# Side-chain chemistry of a minibinder against a MoaF-like domain

The site on this MoaF-like domain-containing protein poses a mixed chemical problem. Its strands expose aromatic rings and methionines, while acidic and other polar side chains lie among them and in the adjoining loops. A binder has to cover the greasy surface without stripping water from polar groups and leaving them unpartnered. The binder here is a helical miniprotein of 72 residues.

Target sequence: MSKSFPYANRKFKLQMDNGLEVTNAYSGDGKTLNIEFLNGALKGTAMSVPFTWKAVTDKHFLISWQETDKSTVVHCDNFADKKSYAYYTMMDGSFFVMEGVIEEMA

Starting binder sequence: EREREEILKVLFKRSSPTSVAFYLAAFTAMYRSGASFEETKEEVRRVFKERGYPDEDAEAFIELLRLYLEAD

Here is the predicted structure of the unmutated complex.
């Protein structure tokens, strides 16, 4: 049972260096991520995606998913030190690398 | 808001919300670095066509960009 996702049923705000602000809310079973846009023209838009995860150190979690257009997202999230790194590849070949702050919400 | 919802329906047929957000950030940056809105529109059309999106998507995106820039 050491393989349960430790952040199941918890919600986090991400502020990335490209200006993107979202919440990432993990389901209680640790298998679904709800993402809501907090700023920009998409403010209030939400999506739910199945995700996978791997603890690569006691602080660093690889968290990944695909979106409806088959874009692929890989995060390295350090919840303890509040740092997030994201790698996002679109099906049209565009590639984005960003980093930012991740903080748990009440 | 109804106009925005209709625009997003068009865009979300082929693009995830995150993909739209990244394109929006890129073209907003172009505009705010000094390009005219006309120049920005032409670049959207060129890039979307080059990447295989139909003209409908480019025009929907241009409207989204206009609404965002007017509200911001």
């Amino acid at each position: 049972m050491s393989k349960s996702f430790p952040y199941a049923n918890r919600k986090f705000k991400l502020q990335m260096d490209n200006g993107l602000e979202v919440t990432n809310a993990y389901s209680g079973d640790g298998k679904t991520l709800n993402i809501e846009f907090l700023n920009g023209a998409l403010k209030g838009t939400a999506m739910s995606v199945p995700f996978t995860w791997k603890a690569v150190t006691d602080k660093h979690f690889l968290i990944s998913w695909q979106e409806t257009d088959k874009s692929t997202v890989v995060h390295c999230d350090n919840f303890a030190d509040k740092k997030s790194y994201a790698y996002y590849t679109m099906m049209d070949g565009s590639f984005f690398v960003m980093e930012g702050v991740i903080e748990e919400m009440a | 808001e109804r106009e925005r919802e209709e625009i997003l329906k068009v865009l979300f047929k082929r693009s995830s919300p995150t993909s739209v957000a990244f394109y929006l950030a890129a073209f907003t940056a172009m505009y705010r670095s000094g390009a005219s809105f006309e120049e920005t529109k032409e670049e959207v059309r060129r890039v979307f066509k080059e990447r295989g999106y139909p003209d409908e998507d480019a025009e929907a995106f241009i409207e989204l960009l206009r609404l965002y820039l007017e509200a911001d």

Nothing here is measured: structures and outcomes alike are computed predictions. Each candidate is made from, and compared with, the best design so far, called the reference. Every edit is to the binder, and the starting design is the first reference.

Candidate 1. Where tryptophan is put in place of Phe22, in helix 2, predicted affinity is preserved. Both rings lie against target Tyr88, Phe96 and Met98, but the larger indole exchanges target Leu20 for Asn18. This patch seems to accept either ring, and the reference keeps Phe22.

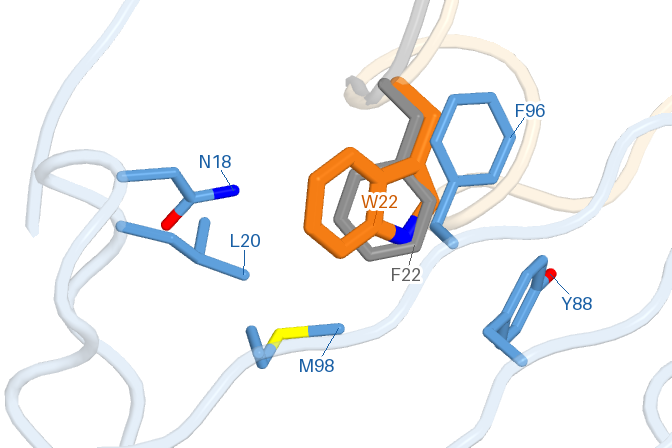
Tryptophan (orange) in place of Phe22 (gray), with target Asn18, Leu20, Tyr88, Phe96 and Met98 in blue. Throughout, dashed lines are the polar contacts of just the one model drawn; only those that persist from model to model count as bonds in the text.

Candidate 2. The variant with valine in place of Thr18, in helix 2, is predicted to be a worse binder than the reference. Threonine hydrogen-bonds to target Glu67 and rests on target Tyr88; with valine, the binder cannot be placed reliably. Valine has nearly the same shape but no hydroxyl, which points to the hydrogen bond as the important feature. Thr18 stays.

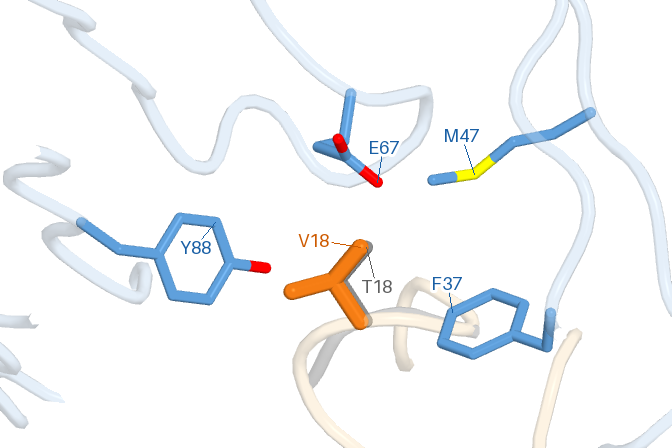
Valine in place of Thr18, with target Phe37, Met47, Glu67 and Tyr88.

Candidate 3. With phenylalanine in place of Ser19, tyrosine in place of Phe22 and isoleucine in place of Tyr53, the binder is expected to bind more weakly. In the reference, Ser19 of helix 2 hydrogen-bonds to target Asp69, Ser71 and Tyr88, Phe22 covers the aromatic patch, and loop residue Tyr53 bonds to target Asp92. The new complex is too uncertain to read. Crowding at position 19 is plausible, but no edit can be blamed alone, and none is kept.

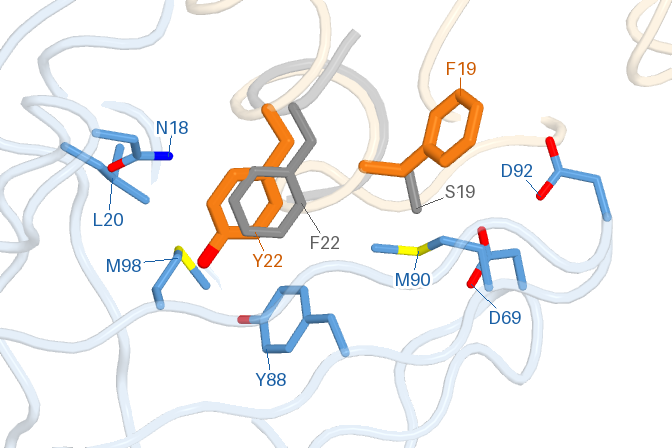
Phenylalanine in place of Ser19 and tyrosine in place of Phe22, with target residues including Leu20, Asp69, Tyr88 and Met90.

Candidate 4. The edit here is glutamate in place of Ser16, in the loop before helix 2: predicted binding worsens sharply. Serine hydrogen-bonds to target Glu67 and Tyr88, and through its backbone to target Asp69. No dependable arrangement emerges for the variant, but a longer, negative side chain would probably be both crowded and repelled here. Ser16 stays.

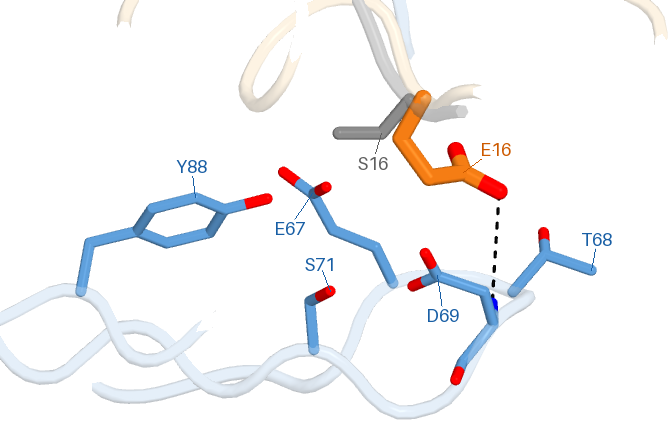
Glutamate in place of Ser16, with target Glu67, Thr68, Asp69, Ser71 and Tyr88.

Candidate 5. If the binder carries arginine in place of Glu6, it is predicted to bind about as strongly. Neither side chain makes a lasting contact with the target from this helix 1 position, which may be why even a charge reversal is tolerated. The reference is unchanged.

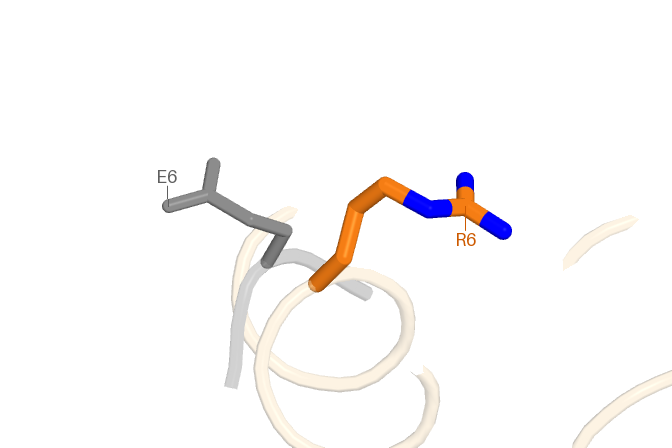
Arginine in place of Glu6, with no target residue near enough to draw.

Candidate 6. Where aspartate stands in place of Glu38, in helix 3, computed affinity is maintained. The edit shortens the side chain while keeping its charge, and neither version engages the target. It is not carried forward.

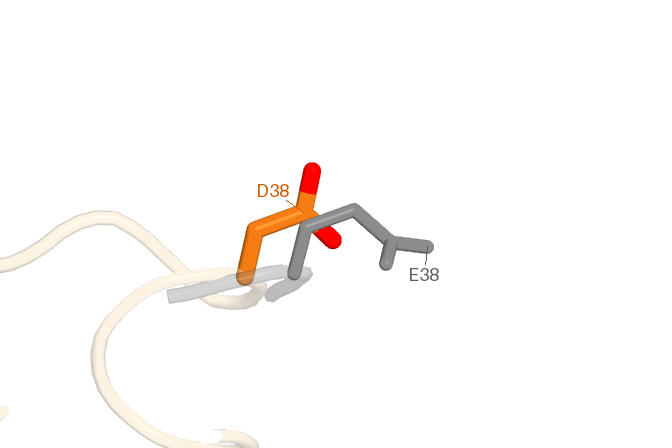
Aspartate in place of Glu38, with no target residue close by.

Candidate 7. The variant with glutamine in place of Arg51, in helix 3, looks neither better nor worse than the reference in the prediction. Glutamine still lies against target Asp92 but drops the hydrogen bond to target Ser94. Binder Ser19 also loses its contacts with target Ser71 and Met90, and binder Tyr53 its bond to target Asp92. These interactions appear dispensable here, though the reference keeps Arg51.

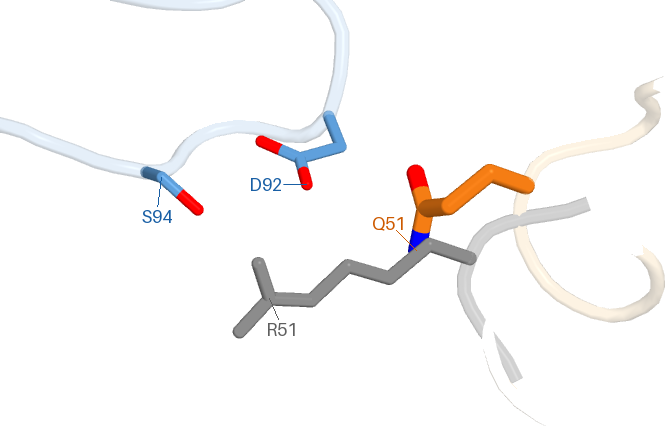
Glutamine in place of Arg51, with target Asp92 and Ser94.

Candidate 8. With alanine in place of Arg4, in helix 1, the binder is expected to bind about as strongly as before. Arginine hydrogen-bonds to the backbone of target Ala41 and Lys43, whereas alanine makes no steady contact. Such bonds may gain little over those the same groups can make with water. Arg4 stays.

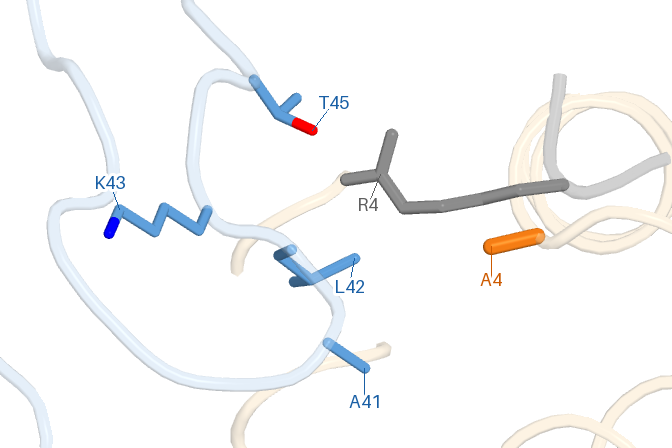
Alanine in place of Arg4, with target Ala41, Leu42, Lys43 and Thr45.

Candidate 9. The edit here is asparagine in place of Tyr53, in a binder loop: predicted binding holds. Tyrosine leans on target Asp92 and hydrogen-bonds to it. The shorter asparagine does neither, and binder Arg51 loses its bond to target Ser94. As in candidate 7, this part of the site seems forgiving. The reference is unchanged.

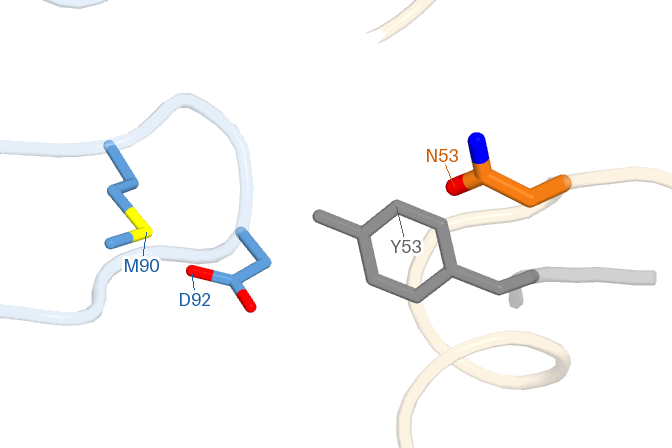
Asparagine in place of Tyr53, with target Met90 and Asp92.

Candidate 10. If the binder carries glutamine in place of Pro17, at the start of helix 2, it is predicted to bind about as well. Proline sits on target Phe37, Thr45 and Met47. Glutamine keeps Phe37 and Met47 and bonds to the backbone of target Ala46, but both it and binder Phe12 lose target Thr45. Gain and loss may cancel, and Pro17 stays.

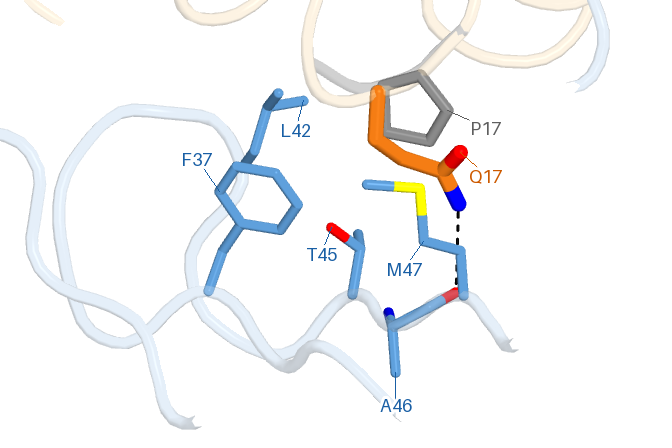
Glutamine in place of Pro17, with target Phe37, Leu42, Thr45, Ala46 and Met47.

Candidate 11. Where methionine is put in place of Ala25, in helix 2, predicted affinity climbs. Alanine has no steady partner, while the long, flexible methionine reaches target Asn18 and Leu20. The added packing plausibly outweighs a lost hydrogen bond between binder Ser19 and target Ser71. This candidate becomes the reference.

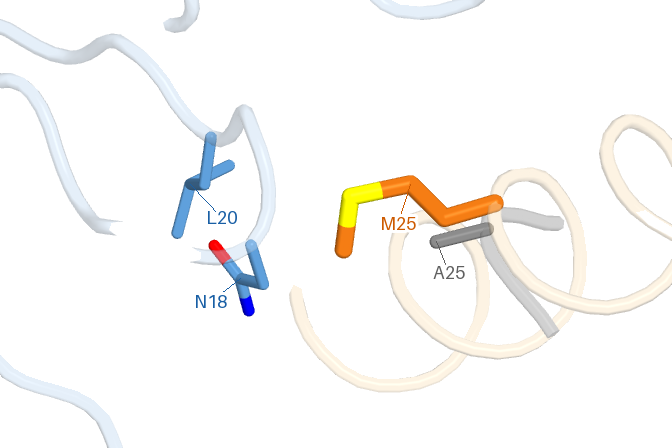
Methionine in place of Ala25, with target Asn18 and Leu20.

Candidate 12. The variant with histidine in place of Ser16 is predicted to be a far worse binder than the reference. Where serine bonds to target Glu67, Asp69 and Tyr88, histidine leaves the binder's position unresolved. Histidine is not negative, so repulsion cannot explain both this result and candidate 4. A need for a small hydrogen-bonding residue in this loop fits both, and Ser16 stays.

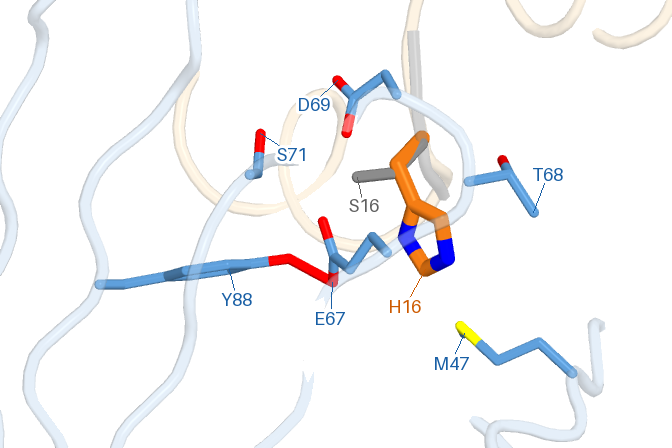
Histidine in place of Ser16, with target residues including Glu67, Asp69, Ser71 and Tyr88.

Candidate 13. With alanine in place of Ser19, the binder is expected to bind more strongly. The backbone hydrogen bond to target Tyr88 survives, but the side-chain bonds to target Asp69 and Tyr88 go, as does contact with target Met90. Binder Met25 also leaves target Leu20. These losses do not explain the gain; alanine's preference for helices, or the cost of dehydrating a hydroxyl, might. Ala19 joins Met25 in the reference.

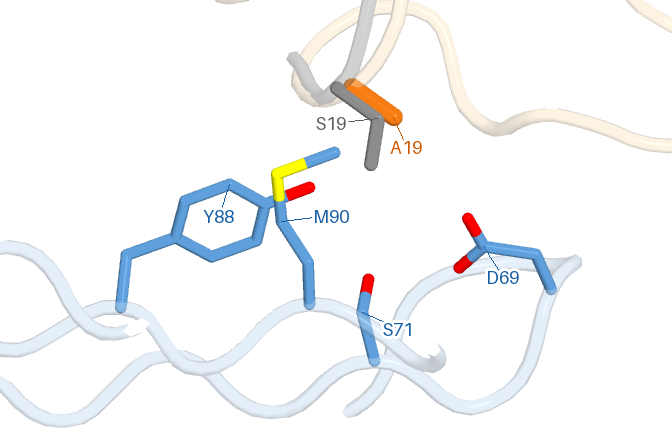
Alanine in place of Ser19, with target Asp69, Ser71, Tyr88 and Met90.

Candidate 14. The edit here is alanine in place of Leu24, in helix 2: predicted binding improves greatly. Leucine presses on target Ala41 and Leu42, while alanine only grazes Ala41. Around it, however, binder Phe12 and Ala21 now meet target Leu42, and binder Leu64 meets target Ala41. Removing bulk apparently lets this target loop settle against several helices. Ala24 is carried forward.

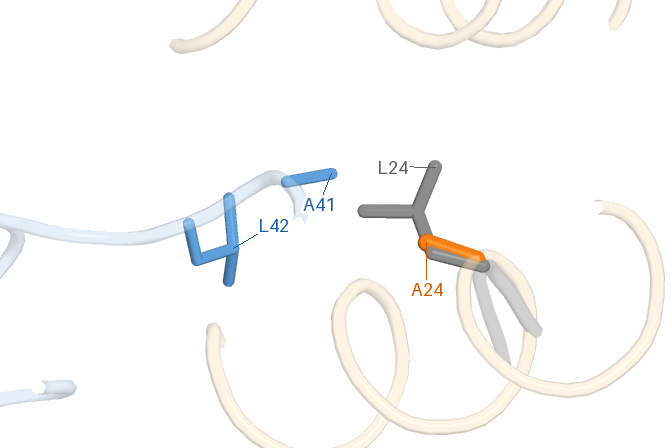
Alanine in place of Leu24, with target Ala41 and Leu42.

Candidate 15. If helix 2 carries leucine in place of Ala19, aspartate in place of Ala29 and glycine in place of Ser33, the binder is predicted to bind less strongly. Leucine reaches target Met90 and Asp92 but loses the backbone bond to target Tyr88. Binder Thr18 and Met25 gain contacts, while binder Tyr23 and Arg51 lose their packing against target Met90 and Asp92, respectively. Leucine may be displacing its neighbours, but the aspartate and glycine, which make no steady target contact, could also weaken the helix. None is kept.

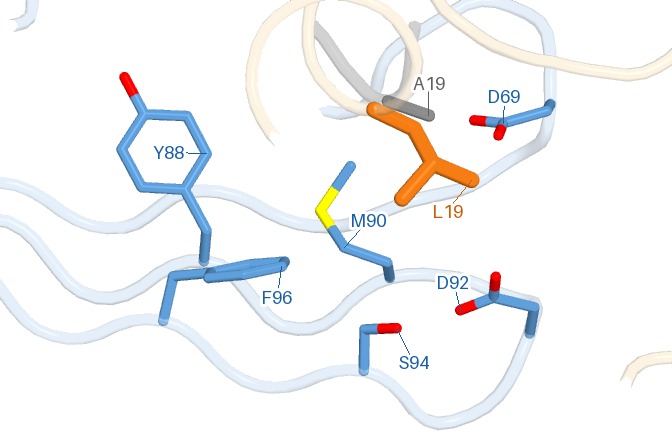
Leucine in place of Ala19, with target residues including Asp69, Tyr88, Met90 and Asp92.

Candidate 16. Where the binder has isoleucine in place of Pro17, aspartate in place of Thr18 and tyrosine in place of Arg51, predicted affinity falls steeply. Isoleucine keeps proline's contacts and adds target Thr45. Aspartate replaces the hydrogen bond to target Glu67 with a nearby like charge, and tyrosine gives up the salt bridge that Arg51 makes with target Asp92 in this reference. Poorer electrostatics is a likely cause, although the edits cannot be separated. The reference stands.

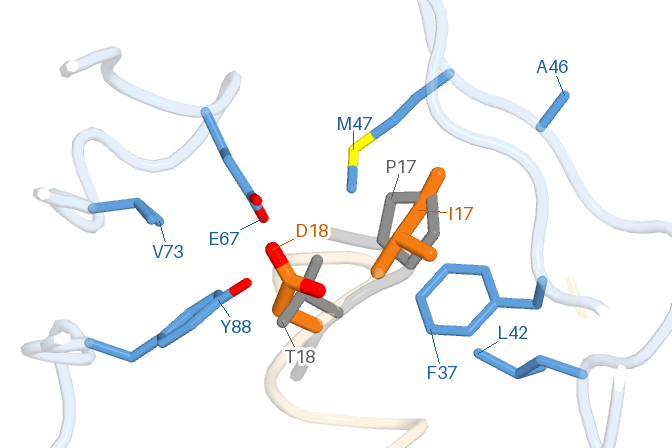
Isoleucine in place of Pro17 and aspartate in place of Thr18, with target residues including Phe37, Met47, Glu67 and Tyr88.

Candidate 17. The variant with methionine in place of Pro17 and tyrosine in place of both Ala21 and Phe22 is predicted to be a worse binder than the reference. Met17 adds target Thr45 and Ala46. Tyr21 trades target Leu42 for Leu20 and a hydrogen bond to Asn39, while Tyr22 bonds to target Asn18 but leaves Leu20 and Met98. Among other shifts, binder Leu8 loses target Leu42, and binder Ser16 bonds to target Tyr88 but no longer to Asp69. The added bulk may seat helix 2 less well, and none of the edits is kept.

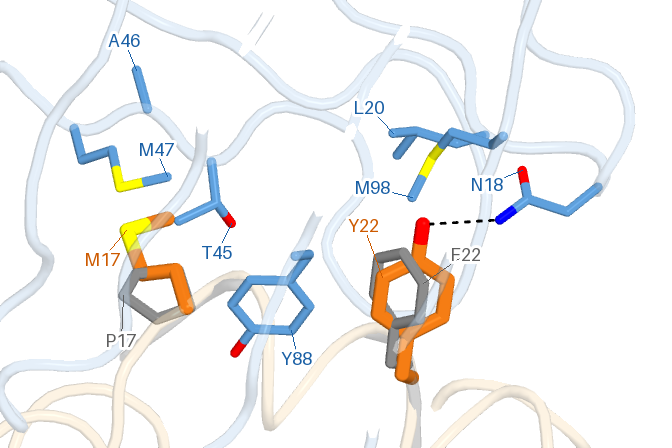
Methionine in place of Pro17 and tyrosine in place of Phe22, with target residues including Asn18, Thr45, Met47 and Tyr88.

Candidate 18. With proline in place of Arg14, lysine in place of Ser15 and valine in place of Tyr68, the binder is expected to bind far more weakly. Positions 14 and 15 only brush target Asp69, before and after. In helix 4, valine keeps target Ala41 but loses Gly40, and some contacts are gained elsewhere. This hardly explains so large a drop. Proline at the end of helix 1 might distort the loop carrying Ser16, but it is not tested alone. The reference stands.

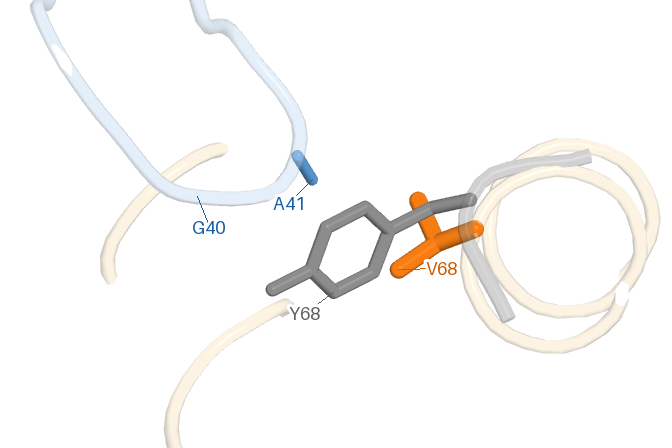
Valine in place of Tyr68, with target Gly40 and Ala41.

Candidate 19. The edits here are serine in place of Glu1, glycine in place of Ala26 and asparagine in place of Asp72: predicted binding improves. None of these positions, at the chain ends and in helix 2, holds a target contact before or after, so contacts offer no explanation. Shedding negative charge might help at a site bearing acidic groups, but no single edit can be credited. All three are kept.

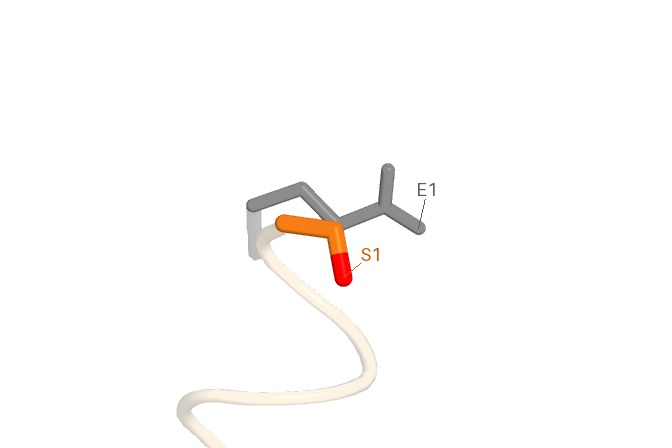
Serine in place of Glu1, with no target residue within drawing range.

Candidate 19 ranks highest in the series, with a confidently modelled interface and far better predicted binding than the start. It differs from the start by Ser1, Ala19, Ala24, Met25, Gly26 and Asn72.

Final binder sequence: SREREEILKVLFKRSSPTAVAFYAMGFTAMYRSGASFEETKEEVRRVFKERGYPDEDAEAFIELLRLYLEAN

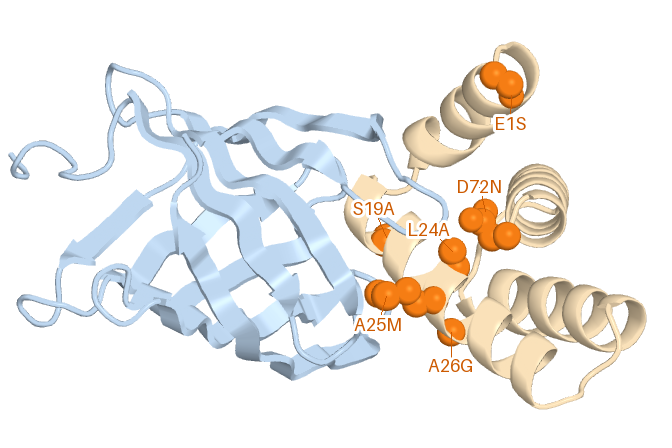
The whole final complex, with the target pale blue, the binder pale orange and the side chains that differ from the start as orange spheres.

The predictions favor an interface built on helix 2 and the loop leading into it. Binder positions 16 and 18 are best served by small hydroxyl side chains, serine and threonine, that hydrogen-bond to target Glu67. Position 22 suits phenylalanine or tryptophan against target Tyr88, Phe96 and Met98, and position 17 can cover target Phe37 and Met47 with proline or glutamine. Alanine is favored at 19, where the backbone bonds to target Tyr88, and especially at 24, where it seems to make room for target Ala41 and Leu42. Methionine is favored at 25, although its contacts do not persist in the final complex. Binder Arg4, Arg51 and Tyr53 each tolerate the single replacement tried.

The predictions argue against larger residues at 16 and against losing the hydroxyl at 18. Less certainly, because the edits come in groups, they also disfavor an acid at 18, bulk at 19 or 21, and proline at 14. Overall they favor close fit and well-placed partners for target Glu67 over simply adding contacts.